# Mutating a minibinder against the TMED1 GOLD domain

The target is the GOLD domain of mouse transmembrane emp24 domain-containing protein 1 (TMED1).

Target sequence: KQCFYQSAPANASLETEYQVIGGAGLDVDFTLESPQGVLLVSESRKADGVHTVEPTEAGDYRLCFDNSFSTISEKLVFFELIF

Starting binder sequence: GIKFEEKEKVLEPSEESLEELKKIALEFVKDDERLQEYVKIIFGIALKRYRENPNDKRIRILFFFLGLGDKRFNLKIEIDRKGKIKLKIIKRIN

In silico complex, binder last:
């Protein structure tokens, strides 16, 4: 599981996209949490996803990618943030 | 323990700068043919995204990572057309 943090200003827009581009099954578990710890997105075993948070709260958004369901495969994951 | 190497570079926002960052990244992983192939794919995606959105002034951050538990390889490209293009690469060396 790897988590990434991105700060956002209040009342803005945060667009995120992820895609698994390598690894067995081409899938990953994804979560997106608000600065206050609210679970905004939870997706299991997806190859990709696109999500928009609007309006944002001020603070750090937490994006996590989890491959614990697969014990033998590394994943190459791409994700993009736009704000 | 686990050891990492890092490389950072900041350049003016342009296609030429993305090509220069690609060269820097390839040199950073010159001893690993698999990572070289991933860097080529990564910068292909970055150039395509840069060309598709010439009028978008929003900040775009592209992350690529390999391994979900041990951070074997992380590459980040931040594109701010009003500011700079930034590269950060981290790779595990042991």
């Amino acid at each position: 599981k790897q988590c990434f943090y991105q700060s956002a200003p209040a009342n803005a827009s945060l667009e995120t996209e992820y895609q698994v581009i390598g690894g067995a099954g081409l899938d990953v578990d994804f979560t997106l949490e608000s600065p206050q710890g609210v679970l905004l997105v939870s997706e299991s075993r997806k190859a990709d996803g696109v999500h928009t948070v609007e309006p944002t709260e001020a603070g750090d958004y937490r994006l996590c990618f989890d491959n614990s369901f697969s014990t033998i495969s590394e994943k190459l994951v791409f994700f993009e943030l736009i704000f | 323990g686990i050891k990492f190497e890092e490389k950072e570079k900041v350049l003016e926002p342009s296609e030429e700068s993305l090509e220069e960052l690609k060269k820097i990244a390839l040199e950073f992983v010159k001893d690993d043919e698999r990572l070289q192939e991933y860097v080529k794919i990564i910068f292909g995606i970055a150039l395509k995204r840069y060309r598709e959105n010439p009028n978008d002034k929003r900040i775009r951050i592209l992350f690529f990572f390999l391994g979900l538990g041990d951070k074997r390889f992380n590459l980040k490209i931040e594109i701010d057309r009003k500011g700079k293009i930034k590269l950060k690469i981290i790779k595990r060396i042991n």

Every structure and binding outcome described here is computed, and none is measured.

## The binder's second strand and the neighboring helix

Q: Round 1 makes F64Y in the binder's second strand, where F64 rests against target I21 and F78. Is the effect on predicted affinity enhancing, neutral or detrimental?

A: Detrimental. Y64 keeps I21 but trades F78 for target L76, while binder L68 loses its contacts with target K1 and K75. The added hydroxyl may sit poorly in this nonpolar patch and shift the ring. The starting sequence remains the best design so far.

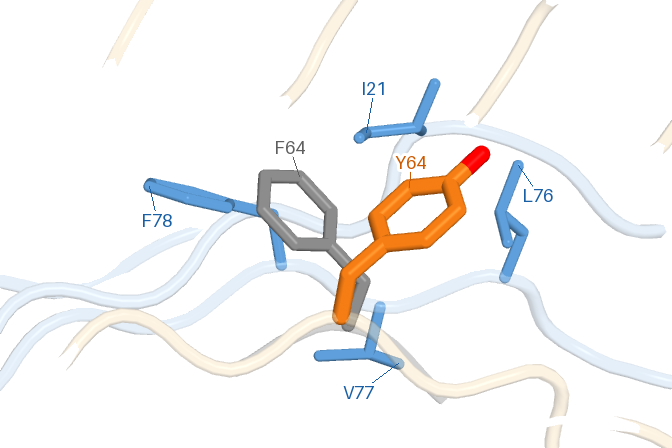
F64Y beside target I21, L76 and F78, with the old side chain gray, the new one orange and target residues blue. Here and below, any dashes link polar atoms that lie close in one sampled model; the discussion ignores those that don't recur across predictions.

Q: Binder R60 forms a salt bridge with target E80 and touches I82, while binder F63 lies against target F4, F79 and L81. What would you expect from R60Y with F63I in round 2?

A: Expect much weaker binding. The model cannot place this variant reliably, so its contacts are unknown. Losing the charge pair may contribute, but the two mutations cannot be judged separately, and neither is kept.

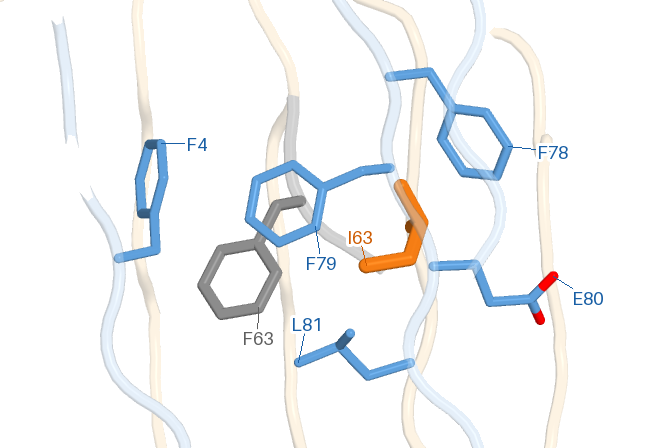
F63I laid onto the earlier design's pose, near target F4, F79 and L81.

Q: Round 3 combines R49M with F64L. R49, in the binder's second helix, pairs with target E80, and F64 meets target I21 and F78. Is predicted binding diminished?

A: Yes, greatly, and the pair is dropped. No dependable arrangement of the complex emerges, so contacts cannot tell us whether one mutation or the combination is responsible.

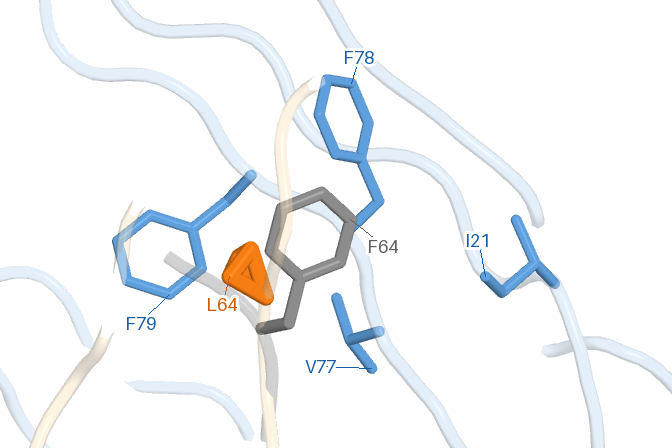
F64L with target I21, V77, F78 and F79.

Q: Round 4 tries R49S alone, again removing an arginine that pairs with target E80. Does the binder bind more or less avidly?

A: Apparently neither; predicted binding is about the same. S49 makes no lasting contact, and the salt bridge from binder R34 to target E74 also disappears. R49 seems dispensable, perhaps because binder R60 still pairs with E80. The mutation is not carried forward.

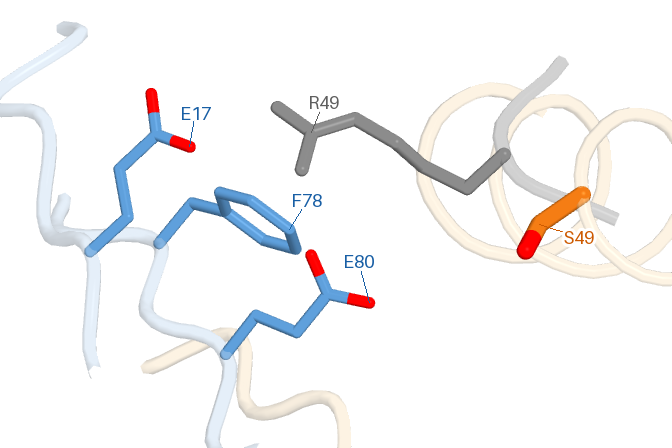
R49S with target E17, F78 and E80.

Q: In the second strand, binder I61 shares a backbone hydrogen bond with target L81 and leans on F83. Is I61H, in round 5, harmful or helpful?

A: Neither, according to the prediction. H61 preserves both interactions, plausibly because the hydrogen bond uses only main-chain atoms and a histidine ring can also lie against phenylalanine. The best design so far keeps I61.

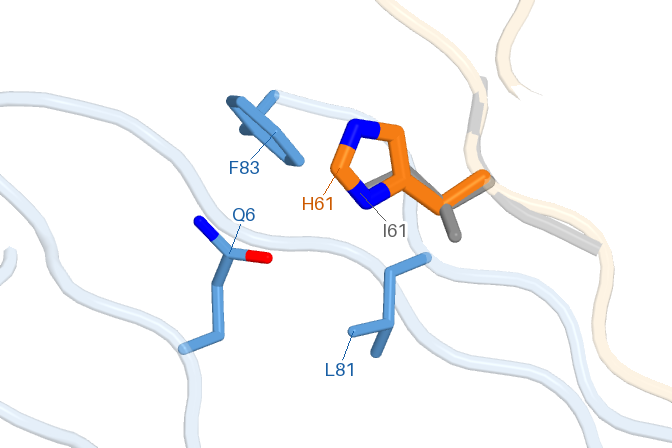
I61H with target Q6, L81 and F83.

Q: Round 6 pairs F64S with F65Y. Binder F64 touches target I21 and F78. Binder F65 nestles among the target's F4, F65, V77 and F79 and bonds to the V77 backbone. How would you classify the effect on affinity?

A: Detrimental in the model, so both are discarded. S64 only grazes target L76 and V77, Y65 only grazes K75 and L76, and binder L68 lets go of target K1 and K75. More polar side chains probably suit these hydrophobic surfaces less well, though each mutation's share is unknown.

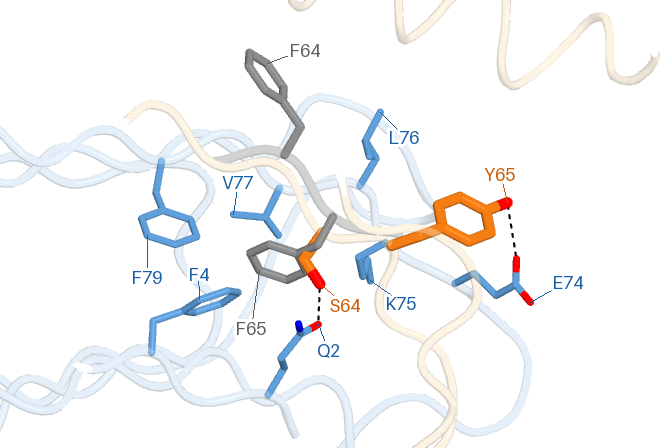
F65Y and F64S with target F4, K75, L76, V77 and F79.

## Around target E74

Q: Binder R34 reaches from the second helix to form a salt bridge with target E74. What would you expect if round 7 applies R34Y?

A: Expect far weaker binding, with no trustworthy pose, so R34 stays. Tyrosine cannot supply the positive charge, yet round 4 loses the same bridge at no evident cost. The bridge alone therefore does not explain the result, and the bulky ring may also be hard to accommodate.

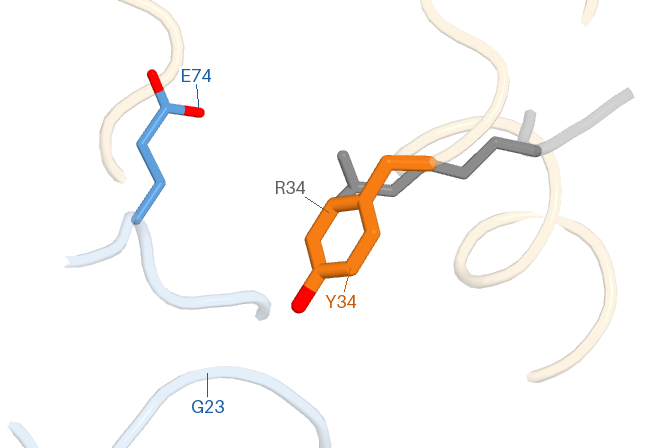
R34Y with target G23 and E74.

Q: R72, on the binder's third strand, also pairs with target E74. Is binding diminished in the R72L variant of round 8?

A: Yes, predicted binding falls sharply, and R72 is retained. The variant's position on the target is uncertain. Leucine is shorter than arginine and uncharged, so a reasonable inference is that this acidic loop residue favors a long, positive partner here.

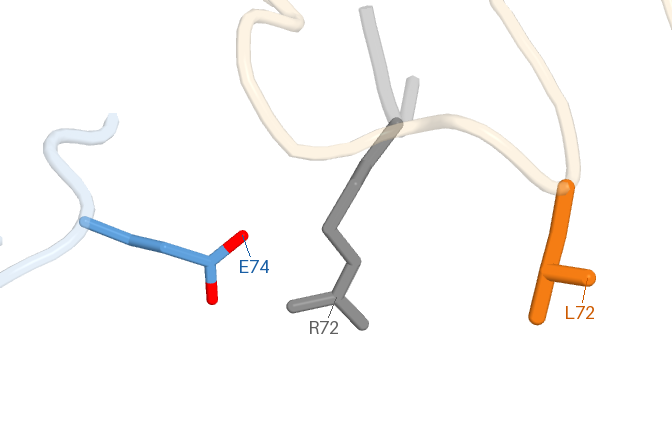
R72L laid onto the earlier design's pose, beside target E74.

## Along the paired strands

Q: Round 9 makes I59L and L66P. Binder I59 meets target F83 through both its side chain and a backbone hydrogen bond, and binder L66 rests on target E74 and L76. Is binding more or less avid afterward?

A: Much less avid, the model suggests, and neither mutation is kept. L59 still touches F83 but loses the hydrogen bond, and P66 merely brushes target K75, L76 and V77. Contacts with target E15, I82 and I21 are lost elsewhere. Proline lacks a backbone NH and fits strands poorly, making it the likelier culprit, although it is not tested alone.

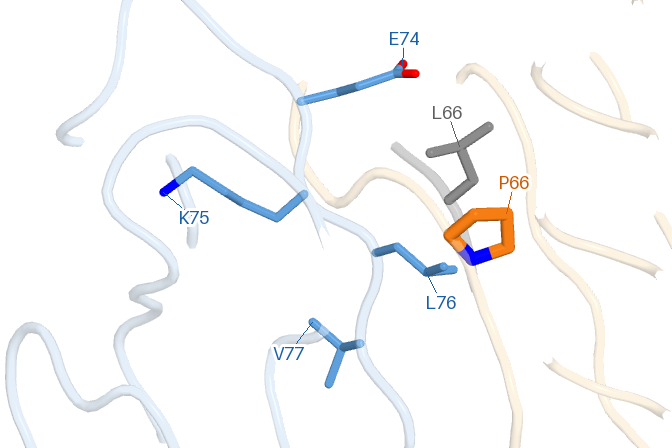
L66P with target E74, K75, L76 and V77.

Q: Binder F65 sits among the target's F4, F65, V77 and F79. In the following loop, binder L68 bonds to the backbone of target K1 and Q2 and touches N67 and K75. Is round 10, F65G with L68V, harmful or helpful?

A: Harmful, by prediction, so both are set aside. G65 has only faint contact with target K75 and L76, and V68 skims N67, S70, S73 and E74. Glycine offers nothing to the hydrophobic cluster, which may explain part of the loss, but the loop also gives up its hydrogen bonds.

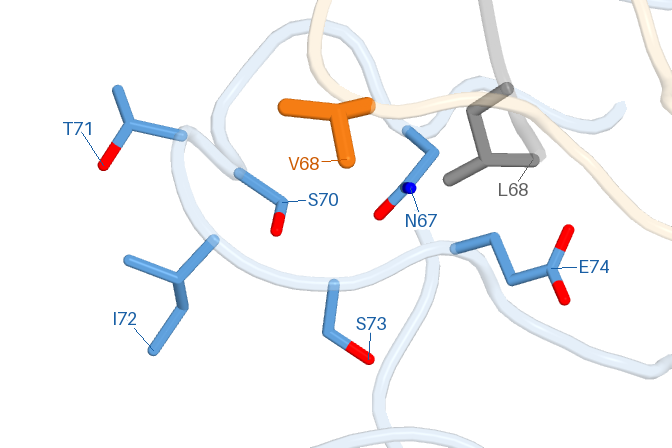
L68V with the old binder laid onto the new pose, near target N67, S70, S73 and E74.

Q: Round 11 joins R49M to F64N, changing a charged partner of target E80 and the ring that covers target I21 and F78. Is the effect enhancing, neutral or detrimental?

A: Strongly detrimental to computed affinity, and the best design so far is unchanged. There is no reliable pose to inspect. Polar asparagine may be a poor match for the nonpolar patch, but R49M also appears in round 3, so it cannot be cleared even though serine is tolerated there.

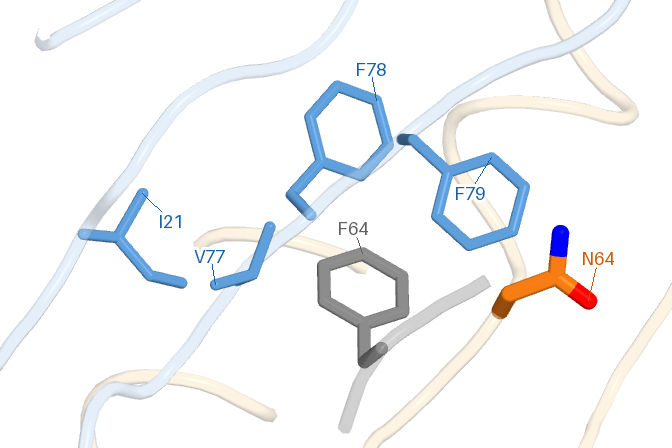
F64N laid onto the earlier design's pose, near target I21 and F78.

Q: Binder R58, just before the second strand, pairs with target E15 and touches I82 and F83. Binder F65 occupies the cluster around target F4 and F79. What would you expect from R58M with F65M in round 12?

A: Expect a large drop in binding; the pair is rejected. The model settles on no convincing complex. Flexible methionine may be a poor substitute for a flat ring among aromatic neighbors, but this round cannot separate that from the change at position 58.

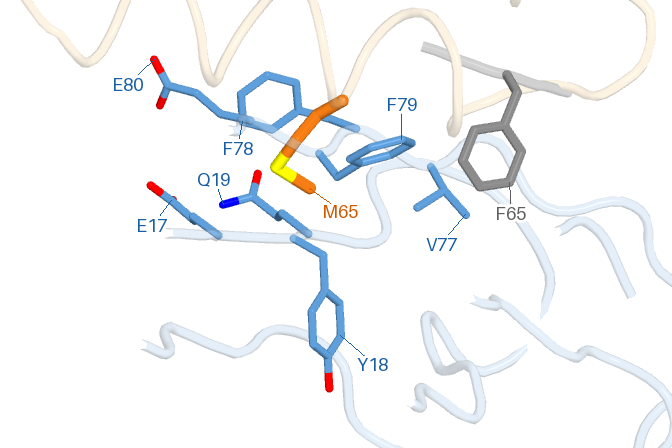
F65M laid onto the earlier design's pose, with target residues including Y18, V77, F78 and F79.

Q: Binder F63 contacts target F4, F79 and L81 and bonds to the F79 backbone. Is binding diminished by F63N in round 13?

A: No; it is predicted to be enhanced, and F63N enters the best design so far. N63 keeps the hydrogen bond and its contact with F79 while giving up F4 and L81. Binder F65 gains target Q2, and binder L68 loses its bond to target K1. These contacts do not readily explain the gain, though a smaller side chain may let the strands settle together more easily.

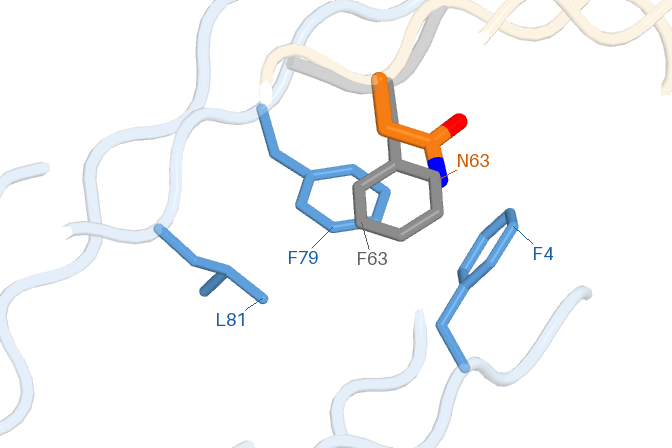
F63N with target F4, F79 and L81.

Q: Round 14 adds I59T and L62I. Binder I59 touches target F83 and bonds to its backbone, while binder L62 lies across target F78 and E80. Does the binder now bind more or less avidly?

A: More avidly in the prediction, and both mutations are carried forward. T59 and I62 keep the same partners, binder I61 gains packing against target L81, and binder L68 recovers its bond to target K1. Threonine and isoleucine both branch at the beta carbon, a shape that favors strands. Keeping that shape at 59 and adding it at 62 may steady the pairing, but the credit belongs to the pair.

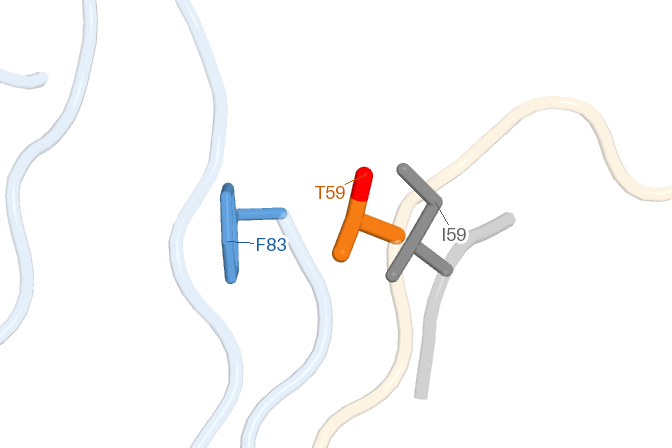
I59T beside target F83.

## The second strand and its flanking loops

Q: K71, in the binder loop after the second strand, rests against target Q2. Is K71A harmful or helpful in round 15?

A: Helpful, the model indicates, so K71A joins F63N, I59T and L62I. A71 still touches Q2 and now hydrogen-bonds to it through the binder backbone. Binder L68 rearranges, gaining a hydrogen bond to target N67 and contact with S73, while losing its K1 bond and its packing against target F65 and N67. Trimming the lysine may allow the loop to lie more comfortably against the target.

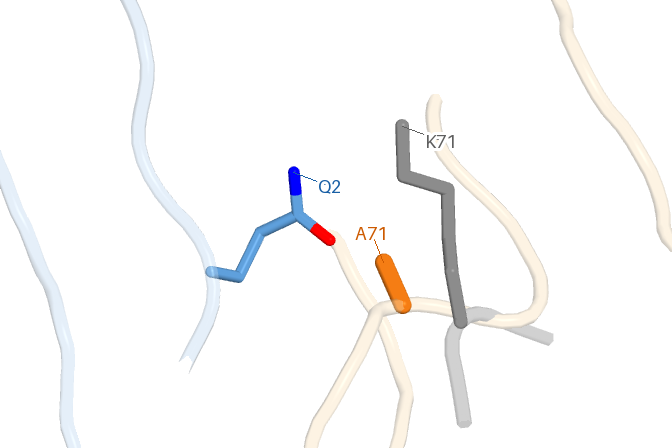
K71A beside target Q2.

Q: Round 16 tries I61A with G67K. Binder I61 now lies against target L81 and F83 and bonds to the L81 backbone, while binder G67 bonds to the backbone of target K75. How would you classify the effect?

A: Severely detrimental to predicted affinity, and neither is adopted. Both backbone bonds survive, but A61 loses its side-chain contacts. K67 reaches target K1 and Q2, while binder A71 loses Q2 and binder L68 loses its bond to target N67. Alanine may be too small and lysine may crowd the loop. Backbone pairing alone appears insufficient.

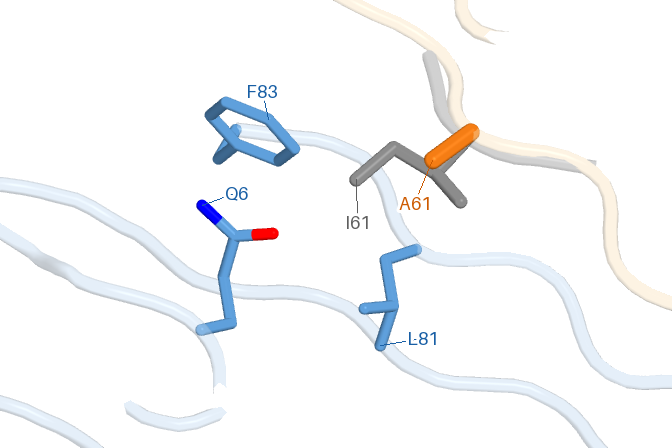
I61A with target Q6, L81 and F83.

Q: Binder N63 touches target F79 and bonds to its backbone, and binder loop residue G69 scarcely reaches target K1 and Q2. What would you expect from N63G with G69D in round 17?

A: Expect weaker binding, so the best design so far stands. G63 retains only the backbone bond, and D69 adds one to K1. Binder I42 picks up target F78 as binder F64 loses it, and binder N74 loses target F4. Glycine may loosen the strand, or aspartate may restrict the loop; the round does not distinguish them.

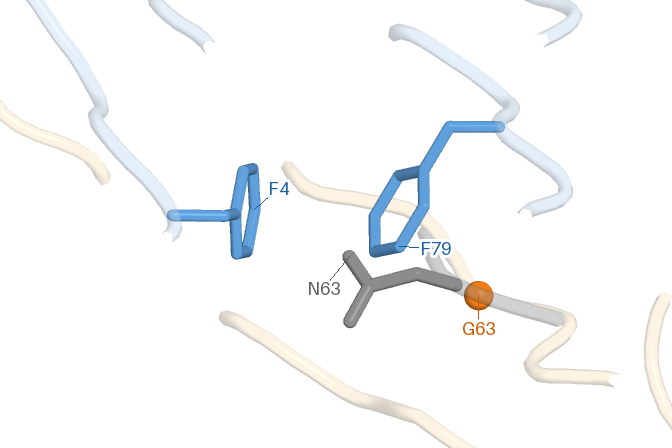
N63G with target F4 and F79.

Q: Round 18 combines R58M and F64L. Binder R58 pairs with target E15 and touches I82 and F83, and binder F64 now rests on target L76 and F78. Is binding diminished?

A: No; modelled binding is enhanced, and both are kept. M58 gives up the salt bridge but stays against I82 and F83. L64 spans target I21, L76 and F78, and binder L68 gains target T71. Both new side chains plausibly suit their nonpolar surroundings. Each also appears in a pair that fares badly, in rounds 3 and 12, so the accompanying mutation or the surrounding sequence seems to matter.

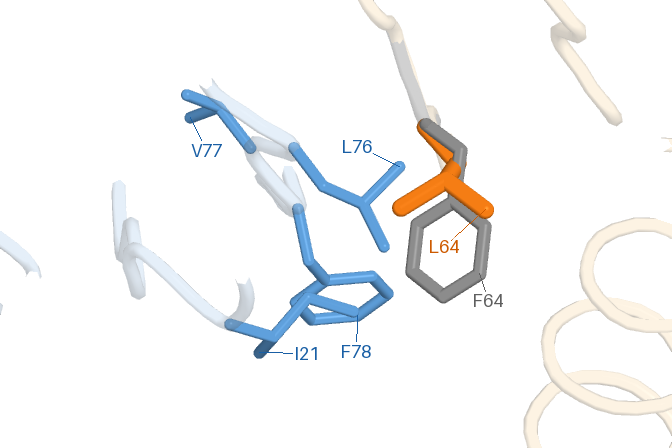
F64L with target I21, L76, V77 and F78.

## The interface as a whole

The best design overall carries R58M, I59T, L62I, F63N, F64L and K71A. It is predicted to bind far better than the starting design, and its interface is modelled with confidence.

Its sequence: GIKFEEKEKVLEPSEESLEELKKIALEFVKDDERLQEYVKIIFGIALKRYRENPNDKMTRIINLFLGLGDARFNLKIEIDRKGKIKLKIIKRIN

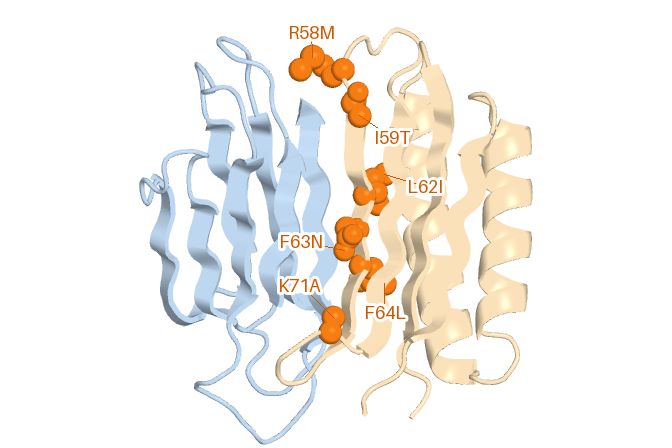
The whole complex, with the target pale blue, the binder pale orange and the side chains that differ from the start shown as orange spheres.

The predictions favor a binder strand that pairs with the target's backbone, with binder positions 59, 61, 63, 65 and 67 bonding to target F83, L81, F79, V77 and K75, respectively. Along it, they favor beta-branched residues at 59 and 62, enough bulk at 61 to reach target F83, and asparagine over phenylalanine at 63. Position 64 does best with a nonpolar side chain for target I21, L76 and F78, and position 65 with phenylalanine for the aromatic cluster.

Around that core, the favored design keeps arginines at 34 and 72 facing target E74, and one at 60 facing target E80. The charges at binder 49 and 58 appear less important, and a small residue at 71 suits the loop beside target Q2.

The predictions argue against tyrosine at binder 34 or 64 and leucine at 72. With less certainty, because the evidence comes from paired mutations, they also discourage replacing binder F65, placing proline at 66 or glycine at 63, using small polar residues at 64, putting methionine at 49, shrinking 61 to alanine or enlarging G67 to lysine.